# Mutations in a nanobody against Paenibacillus HSP20

The target was the small heat shock protein HSP20 from Paenibacillus: MNMKKVKEWMELANQCATGDFWGTIMDSNDQDDPLSTTPESWSPPVDIFSTSDETFILVELPGIRKEELDLTMIGDSLIIKGMKNNRIPIEDSILSERYTGTFERSIRLPYPVQWNTVSAKLAEGMLVLRFPLPLYREAKISVE

The starting nanobody, numbered sequentially along its chain: EVQLVESGGGLVQAGGSLRLSCVASGILSDTNYMAWYRQPPGNERDWVATILNSRLVYADSVKGRFTVSRDNAKNTLYLQMNSLEPEDTATYYCWDDLHEIWGQGTLVTVSS

Backbone model:
Amino acid sequence: MNMKKVKEWMELANQCATGDFWGTIMDSNDQDDPLSTTPESWSPPVDIFSTSDETFILVELPGIRKEELDLTMIGDSLIIKGMKNNRIPIEDSILSERYTGTFERSIRLPYPVQWNTVSAKLAEGMLVLRFPLPLYREAKISVE
Amino acid sequence: EVQLVESGGGLVQAGGSLRLSCVASGILSDTNYMAWYRQPPGNERDWVATILNSRLVYADSVKGRFTVSRDNAKNTLYLQMNSLEPEDTATYYCWDDLHEIWGQGTLVTVSS
């Protein structure tokens, strides 16, 4: 199966699973704040690093709950979708610097990763993803 | 603003070697990864090799023949390509994950 078809299938499945919900929330949020200069999306800060046998991706997601987060892997990319909302109804805004609304970020993975090897945990405003570092799986040398 | 410029491509006979360079106009990070990709004529861009925190990862098709290195003092990422095969013919691109940018590419043609 080629990567293009896999990407198309995963993208379609993700849209079916989350599209109606996110679309509805997005339409409600951005239209009621006249002082907002809302960008089309927000891009959370990301660090990528490795330890001896794992790669970590750290994503700063302040105010995001697990139920508001959608993670998918398509080909060589990790797609992060979510909703930043106000926990308190906004009536009159005097200052509005926080992004609110839906967001989507694509992170190109440092190497091909099988999705079933990825561990994801969201805690204290930080999403932590972990997956194996493919060191030298051909290190076994045949004795001739 | 960071820009990446690849160089070192050209025509080489099968079995030969080339060394590609990717020069950055800005600061390179050790925290995120840099990678080499290649795009064969008429095909999609394929991953070749990655350097992440001094760890090196290679695609199976190039392991043992290609070597990645980085010189932070020169803001340069290198790809040493040995034992080249006609299947290695492609435009080679450098990727900087921190700034999410590609270079413009350098063409490598391996003749049989």
């Amino acid at each position: 199966m080629n990567m293009k078809k896999v990407k198309e299938w995963m993208e379609l499945a993700n849209q079916c699973a989350t599209g109606d919900f996110w679309g509805t929330i997005m339409d409600s949020n951005d239209q009621d704040d006249p002082l907002s200069t809302t960008p089309e999306s927000w891009s959370p800060p990301v660090d990528i690093f490795s330890t001896s046998d794992e790669t970590f991706i750290l994503v700063e997601l302040p105010g995001i709950r697990k139920e508001e987060l959608d993670l998918t892997m398509i080909g060589d990319s990790l797609i992060i979708k979510g909703m930043k909302n106000n926990r308190i109804p906004i009536e009159d805004s005097i200052l509005s610097e926080r992004y609110t609304g839906t967001f989507e970020r694509s992170i190109r993975l440092p190497y091909p990763v099988q999705w079933n090897t990825v561990s994801a945990k969201l805690a204290e405003g930080m999403l932590v993803l972990r997956f194996p570092l493919p060191l030298y799986r051909e290190a076994k040398i045949s004795v001739e | 603003e960071v820009q990446l410029v690849e160089s070192g491509g050209g025509l080489v006979q099968a079995g030969g070697s080339l060394r590609l360079s990717c020069v950055a106009s800005g600061i390179l990070s050790d925290t995120n990864y840099m990678a080499w990709y290649r795009q064969p004529p008429g095909n999609e861009r394929d991953w070749v090799a990655t350097i992440l925190n001094s760890r090196l990862v290679y695609a199976d098709s190039v392991k043992g023949r290609f070597t990645v290195s980085r010189d932070n003092a020169k803001n340069t990422l290198y790809l040493q390509m040995n034992s080249l095969e006609p299947e290695d013919t492609a435009t080679y691109y450098c990727w900087d994950d921190l700034h999410e940018i590609w270079g413009q590419g350098t063409l490598v043609t391996v003749s049989s």

All structures and effects on binding were computed with a model rather than measured.

## Tryptophan in place of Asn32

The first variant, with tryptophan in place of Asn32 in the nanobody's CDR1, ranked far lower than the starting design. The asparagine had only grazed the target's Ile48, and with tryptophan the complex could not be modelled reliably. There may have been too little room for an indole ring. The starting sequence remained the working design.

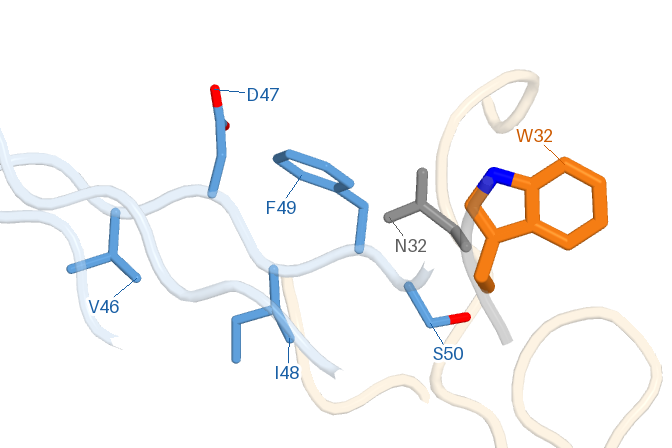
Tryptophan (orange) in place of Asn32 (gray), with target residues Val46 to Ser50 in blue. In every panel, a dashed line is a polar contact in that particular model; a bond that most other predictions lack is treated as absent in the text.

## Proline in place of Thr50

Proline in place of Thr50, in CDR2, was computed to be strongly unfavorable. The threonine had rested against the target's Pro110 and hydrogen-bonded to its backbone, whereas the variant found no convincing binding position. Proline lacks the hydroxyl and constrains the main chain, and either could have mattered.

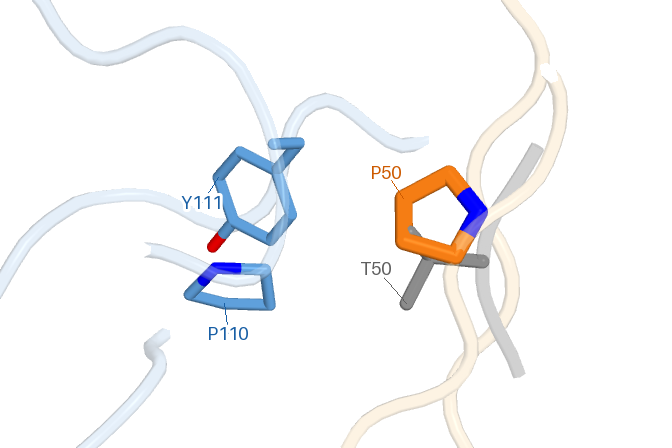
Proline in place of Thr50, superimposed on the working design's pose beside target Pro110 and Tyr111.

## Isoleucine in place of Val57

Isoleucine in place of Val57, also in CDR2, gave a better predicted binder, which became the working design. Valine had lain against the target's Tyr111 and Pro134. Isoleucine kept those contacts and reached Leu133 as well, so its extra carbon probably filled this hydrophobic patch more completely.

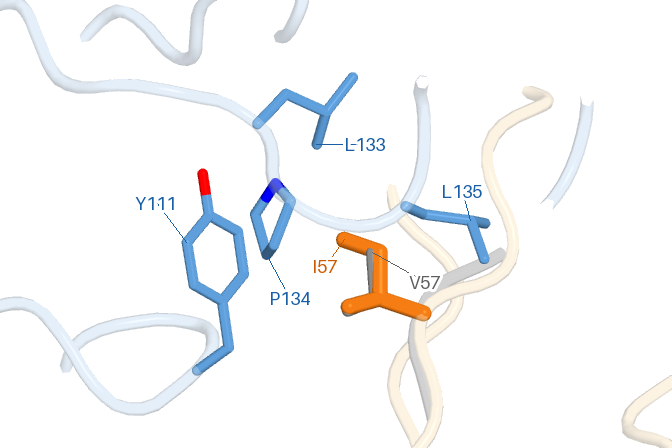
Isoleucine in place of Val57, with target Tyr111, Leu133, Pro134 and Leu135.

## Phenylalanine in place of Tyr58

With phenylalanine in place of Tyr58 in CDR2, the design ranked higher, and the mutation was kept. Tyrosine had made no consistent contact, but phenylalanine leaned on the target's Arg137. The binder's Arg55 also gained hydrogen bonds to target Ser50 and Tyr136, suggesting that removing the hydroxyl let this stretch of CDR2 settle closer.

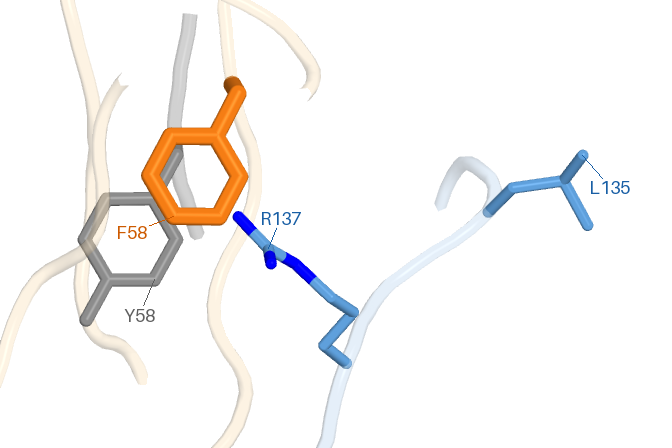
Phenylalanine in place of Tyr58, with target Leu135 and Arg137.

## Arginine in place of Glu100

Arginine in place of Glu100, in CDR3, left the ranking essentially unchanged and was not adopted. A salt bridge to the target's Arg105 gave way to positive charges lying close together. That would ordinarily be costly, so the bridge may have contributed little, as is common for ion pairs exposed to water.

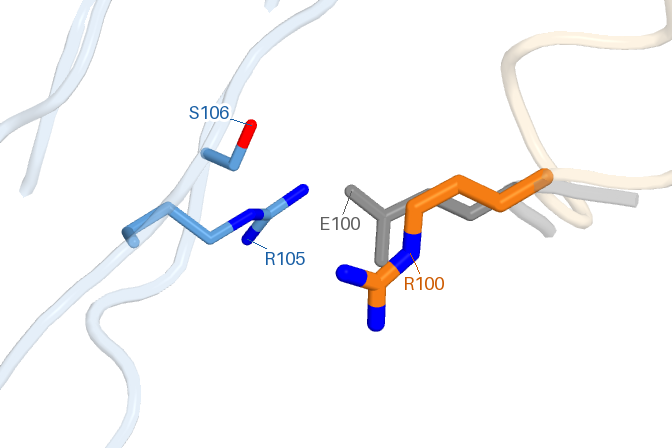
Arginine in place of Glu100, with target Arg105 and Ser106.

## Tyrosine in place of Leu56

The variant with tyrosine in place of Leu56, in CDR2, was a poorer predicted binder. Leucine had nestled against the target's Arg137 and Ala139, its main chain hydrogen-bonded to that of Arg137. Tyrosine merely brushed target Tyr136. The binder's Ser54 also lost its backbone bond to target Ala139, and its Arg55 moved from target Tyr136 to Ser52. The larger ring seems to have disturbed the strand-like pairing between the chains.

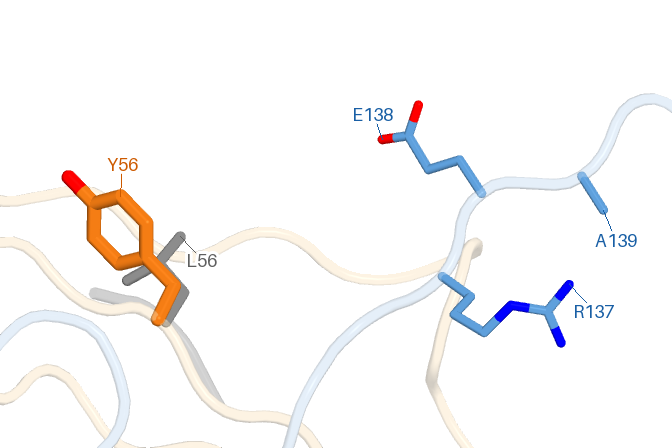
Tyrosine in place of Leu56, with target Arg137, Glu138 and Ala139.

## Proline in place of Leu52

Proline in place of Leu52, in CDR2, ranked far below the working design. Leucine had covered Ile48, Phe49 and Ser50 on a target strand, and the variant could not be placed on the target with any certainty. Proline probably could not span that surface and may also have distorted the loop.

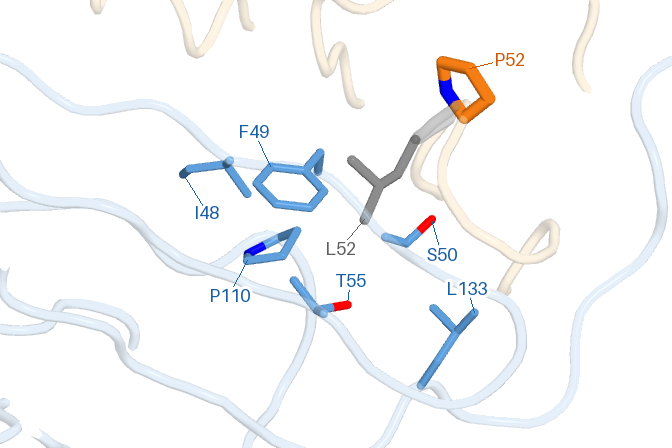
Proline in place of Leu52, overlaid on the working design's pose with target residues including Ile48, Phe49 and Ser50.

## Leucine in place of Arg55

Leucine in place of Arg55, in CDR2, made a much poorer predicted binder. Arginine had hydrogen-bonded to the target's Ser50, Tyr136 and the backbone of Thr51, while leucine offered only a nonpolar contact with Leu133. The binder's Asn53 and Ser54 lost their bonds to the target backbone too, and its Leu56 gained one to target Glu138. A polar tip at position 55 apparently helped hold the loop in place.

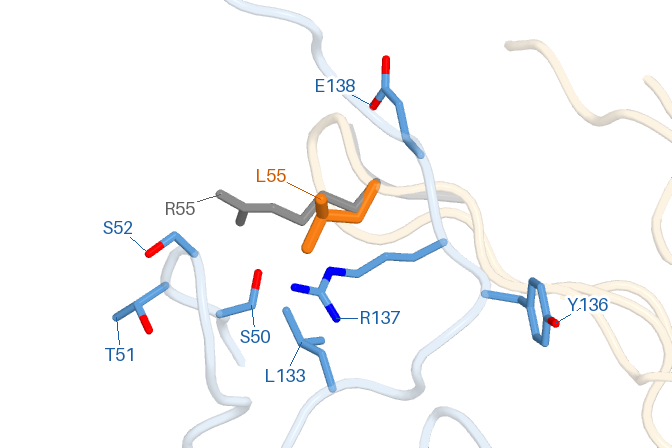
Leucine in place of Arg55, with target Ser50 to Ser52, Leu133 and Tyr136 to Glu138.

## Phenylalanine in place of Tyr33

In CDR1, phenylalanine in place of Tyr33 was computed to be highly unfavorable. The ring still lay against the target's Ile48, Leu109 and Pro110, and now against Arg108, but the hydrogen bonds to the backbone of Arg108 and Leu109 were gone. Since only the hydroxyl had been removed, those bonds were the likely source of tyrosine's advantage.

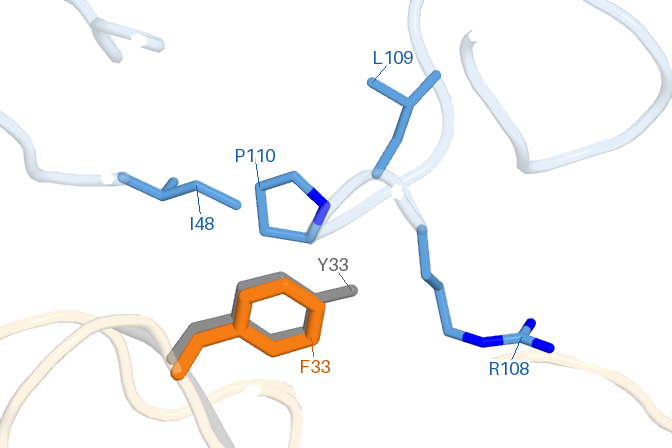
Phenylalanine in place of Tyr33, with target Ile48, Arg108, Leu109 and Pro110.

## Lysine in place of Arg55

Lysine in place of Arg55, in CDR2, ranked higher and was carried forward. It kept the hydrogen bond to the target's Ser50 and the contact with Tyr136, gave up the bonds to Thr51 and Tyr136, and added a contact with Leu133. Leucine had also reached Leu133, so that contact alone was not enough. Lysine may have suited the site by combining a flexible hydrocarbon stem with a charged, hydrogen-bonding tip.

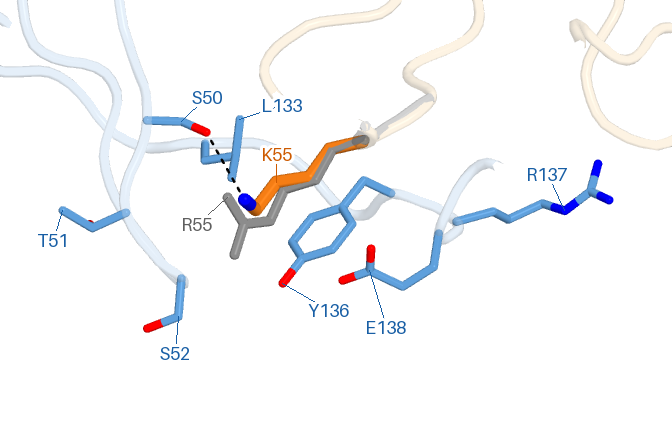
Lysine in place of Arg55, with target residues including Ser50, Thr51, Leu133 and Tyr136.

## Isoleucine in place of Thr50

With isoleucine in place of Thr50 in CDR2, the variant ranked far lower. No dependable complex emerged, where threonine had touched the target's Pro110 and bonded to its backbone. Isoleucine is branched like threonine but larger and nonpolar. Together with the proline result, this pointed to a need for a small side chain bearing a hydroxyl.

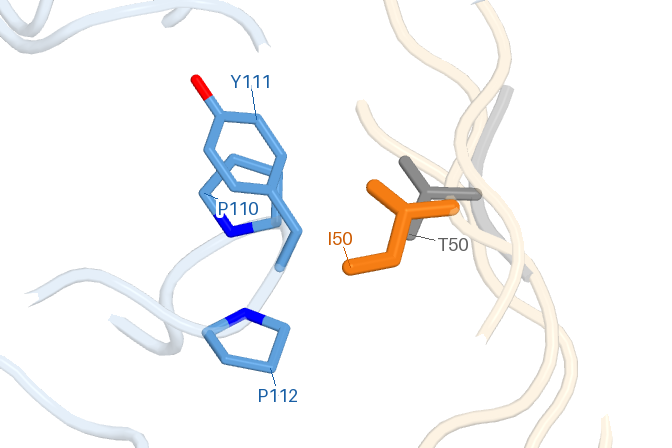
Isoleucine in place of Thr50, superimposed on the working design's pose with target Pro110, Tyr111 and Pro112.

## Asparagine in place of Trp95

Asparagine in place of Trp95, in CDR3, was computed to be unfavorable. Tryptophan had lain against the target's Arg108, and asparagine hydrogen-bonded to it instead. Farther away, the binder's Ser54 gained a bond to target Glu138, but its Leu52 came off target Ile48, Phe49 and Ser50. A broad aromatic face is a good partner for arginine, and losing it may have let the nanobody shift.

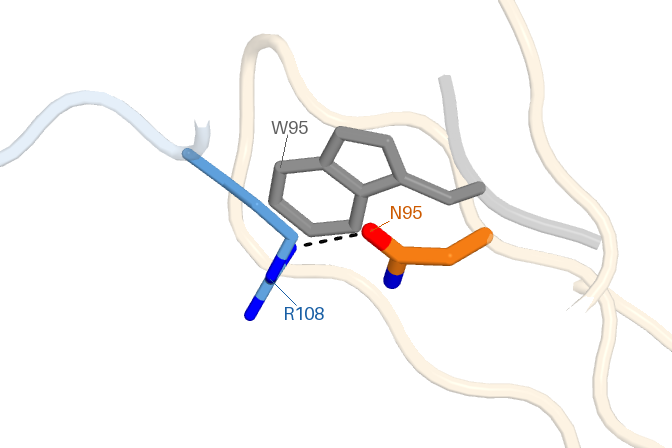
Asparagine in place of Trp95, with target Arg108.

## Valine in place of Lys55

A far poorer predicted binder resulted from valine in place of Lys55 in CDR2. Valine touched the target's Arg137 but lost lysine's hold on Ser50, Leu133 and Tyr136. The binder's Leu56 switched its backbone bond from target Arg137 to Glu138, and its Ser54 let go of target Ala139. As with leucine, the backbone pairing seems to have slipped without a long, positively charged side chain here.

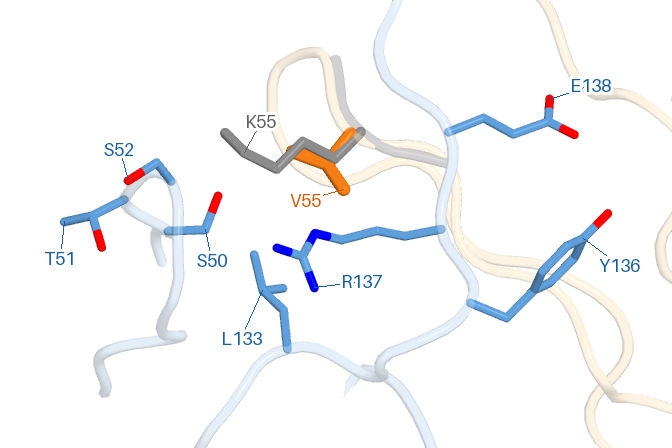
Valine in place of Lys55, with target residues including Ser50, Leu133, Tyr136 and Arg137.

## Aspartate in place of Ser54

Aspartate in place of Ser54, in CDR2, ranked about level with the working design, and serine stayed. Either residue made the same main-chain hydrogen bond to the target's Ala139. That bond does not involve the side chain, which probably explains why the added charge was tolerated.

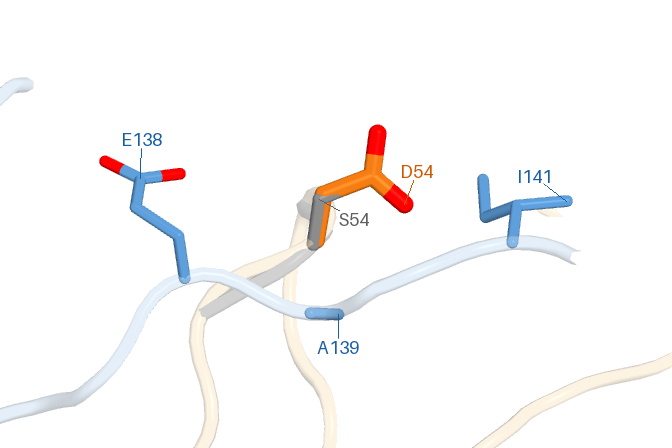
Aspartate in place of Ser54, with target Glu138, Ala139 and Ile141.

## Glutamate in place of Tyr33

Glutamate in place of Tyr33, in CDR1, ranked much lower. Tyrosine had sat against the target's Ile48, Leu109 and Pro110 while bonding to the nearby backbone, but this variant had no well-defined binding mode. Glutamate lacks the ring and, when charged, cannot donate a hydrogen bond. Given the phenylalanine result, the site appeared to need a donor presented on a largely nonpolar side chain.

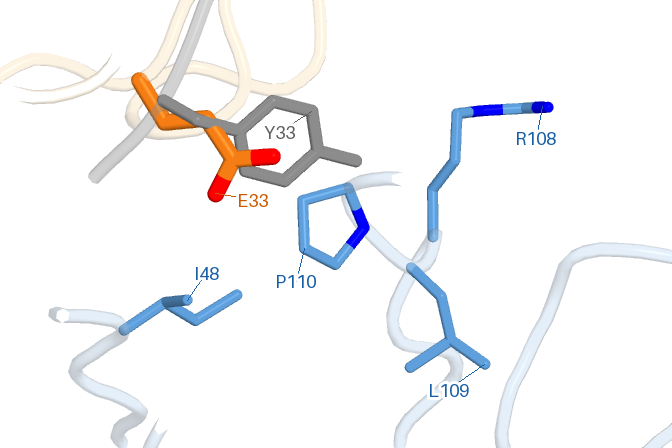
Glutamate in place of Tyr33, overlaid on the working design's pose with target Ile48 and Arg108 to Pro110.

## The final design: Lys55, Ile57 and Phe58

The best design overall carried isoleucine in place of Val57, phenylalanine in place of Tyr58 and lysine in place of Arg55. It ranked far higher than the starting nanobody, and its interface was predicted with confidence.

Its sequence: EVQLVESGGGLVQAGGSLRLSCVASGILSDTNYMAWYRQPPGNERDWVATILNSKLIFADSVKGRFTVSRDNAKNTLYLQMNSLEPEDTATYYCWDDLHEIWGQGTLVTVSS

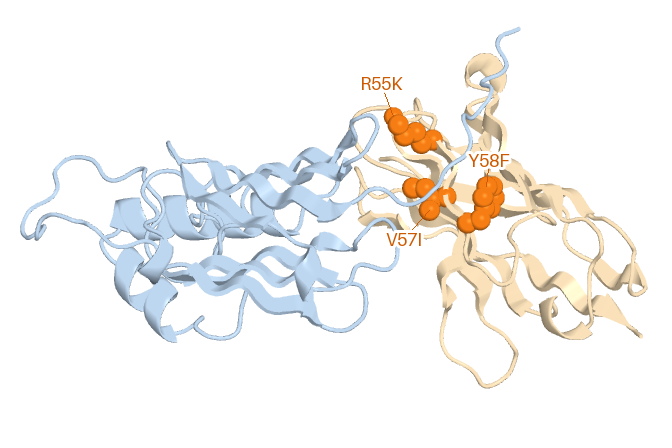
The whole final complex, with the target pale blue, the binder pale orange and its Lys55, Ile57 and Phe58 side chains as orange spheres.

## What the predictions favor against HSP20

The predictions favor a binder that hydrogen-bonds to the target backbone from Arg108 to Pro110, using tyrosine at 33 and threonine at 50. Nearby, they prefer leucine at 52 over target Ile48 and Phe49, and tryptophan at 95 against target Arg108.

They also favor CDR2 pairing its main chain, at 54 and 56, with target Ala139 and Arg137. This stretch did best with a long, positive side chain at 55, lysine ahead of arginine, followed by hydrophobic leucine, isoleucine and phenylalanine at 56 to 58. The charge changes tried at 54 and 100 made little difference.

The changes predicted to weaken binding, and so to be avoided, are losing the hydroxyl at 33 or 50, proline at 50 or 52, a bulky aromatic at 32 or 56, a nonpolar side chain at 55, and a small polar one at 95.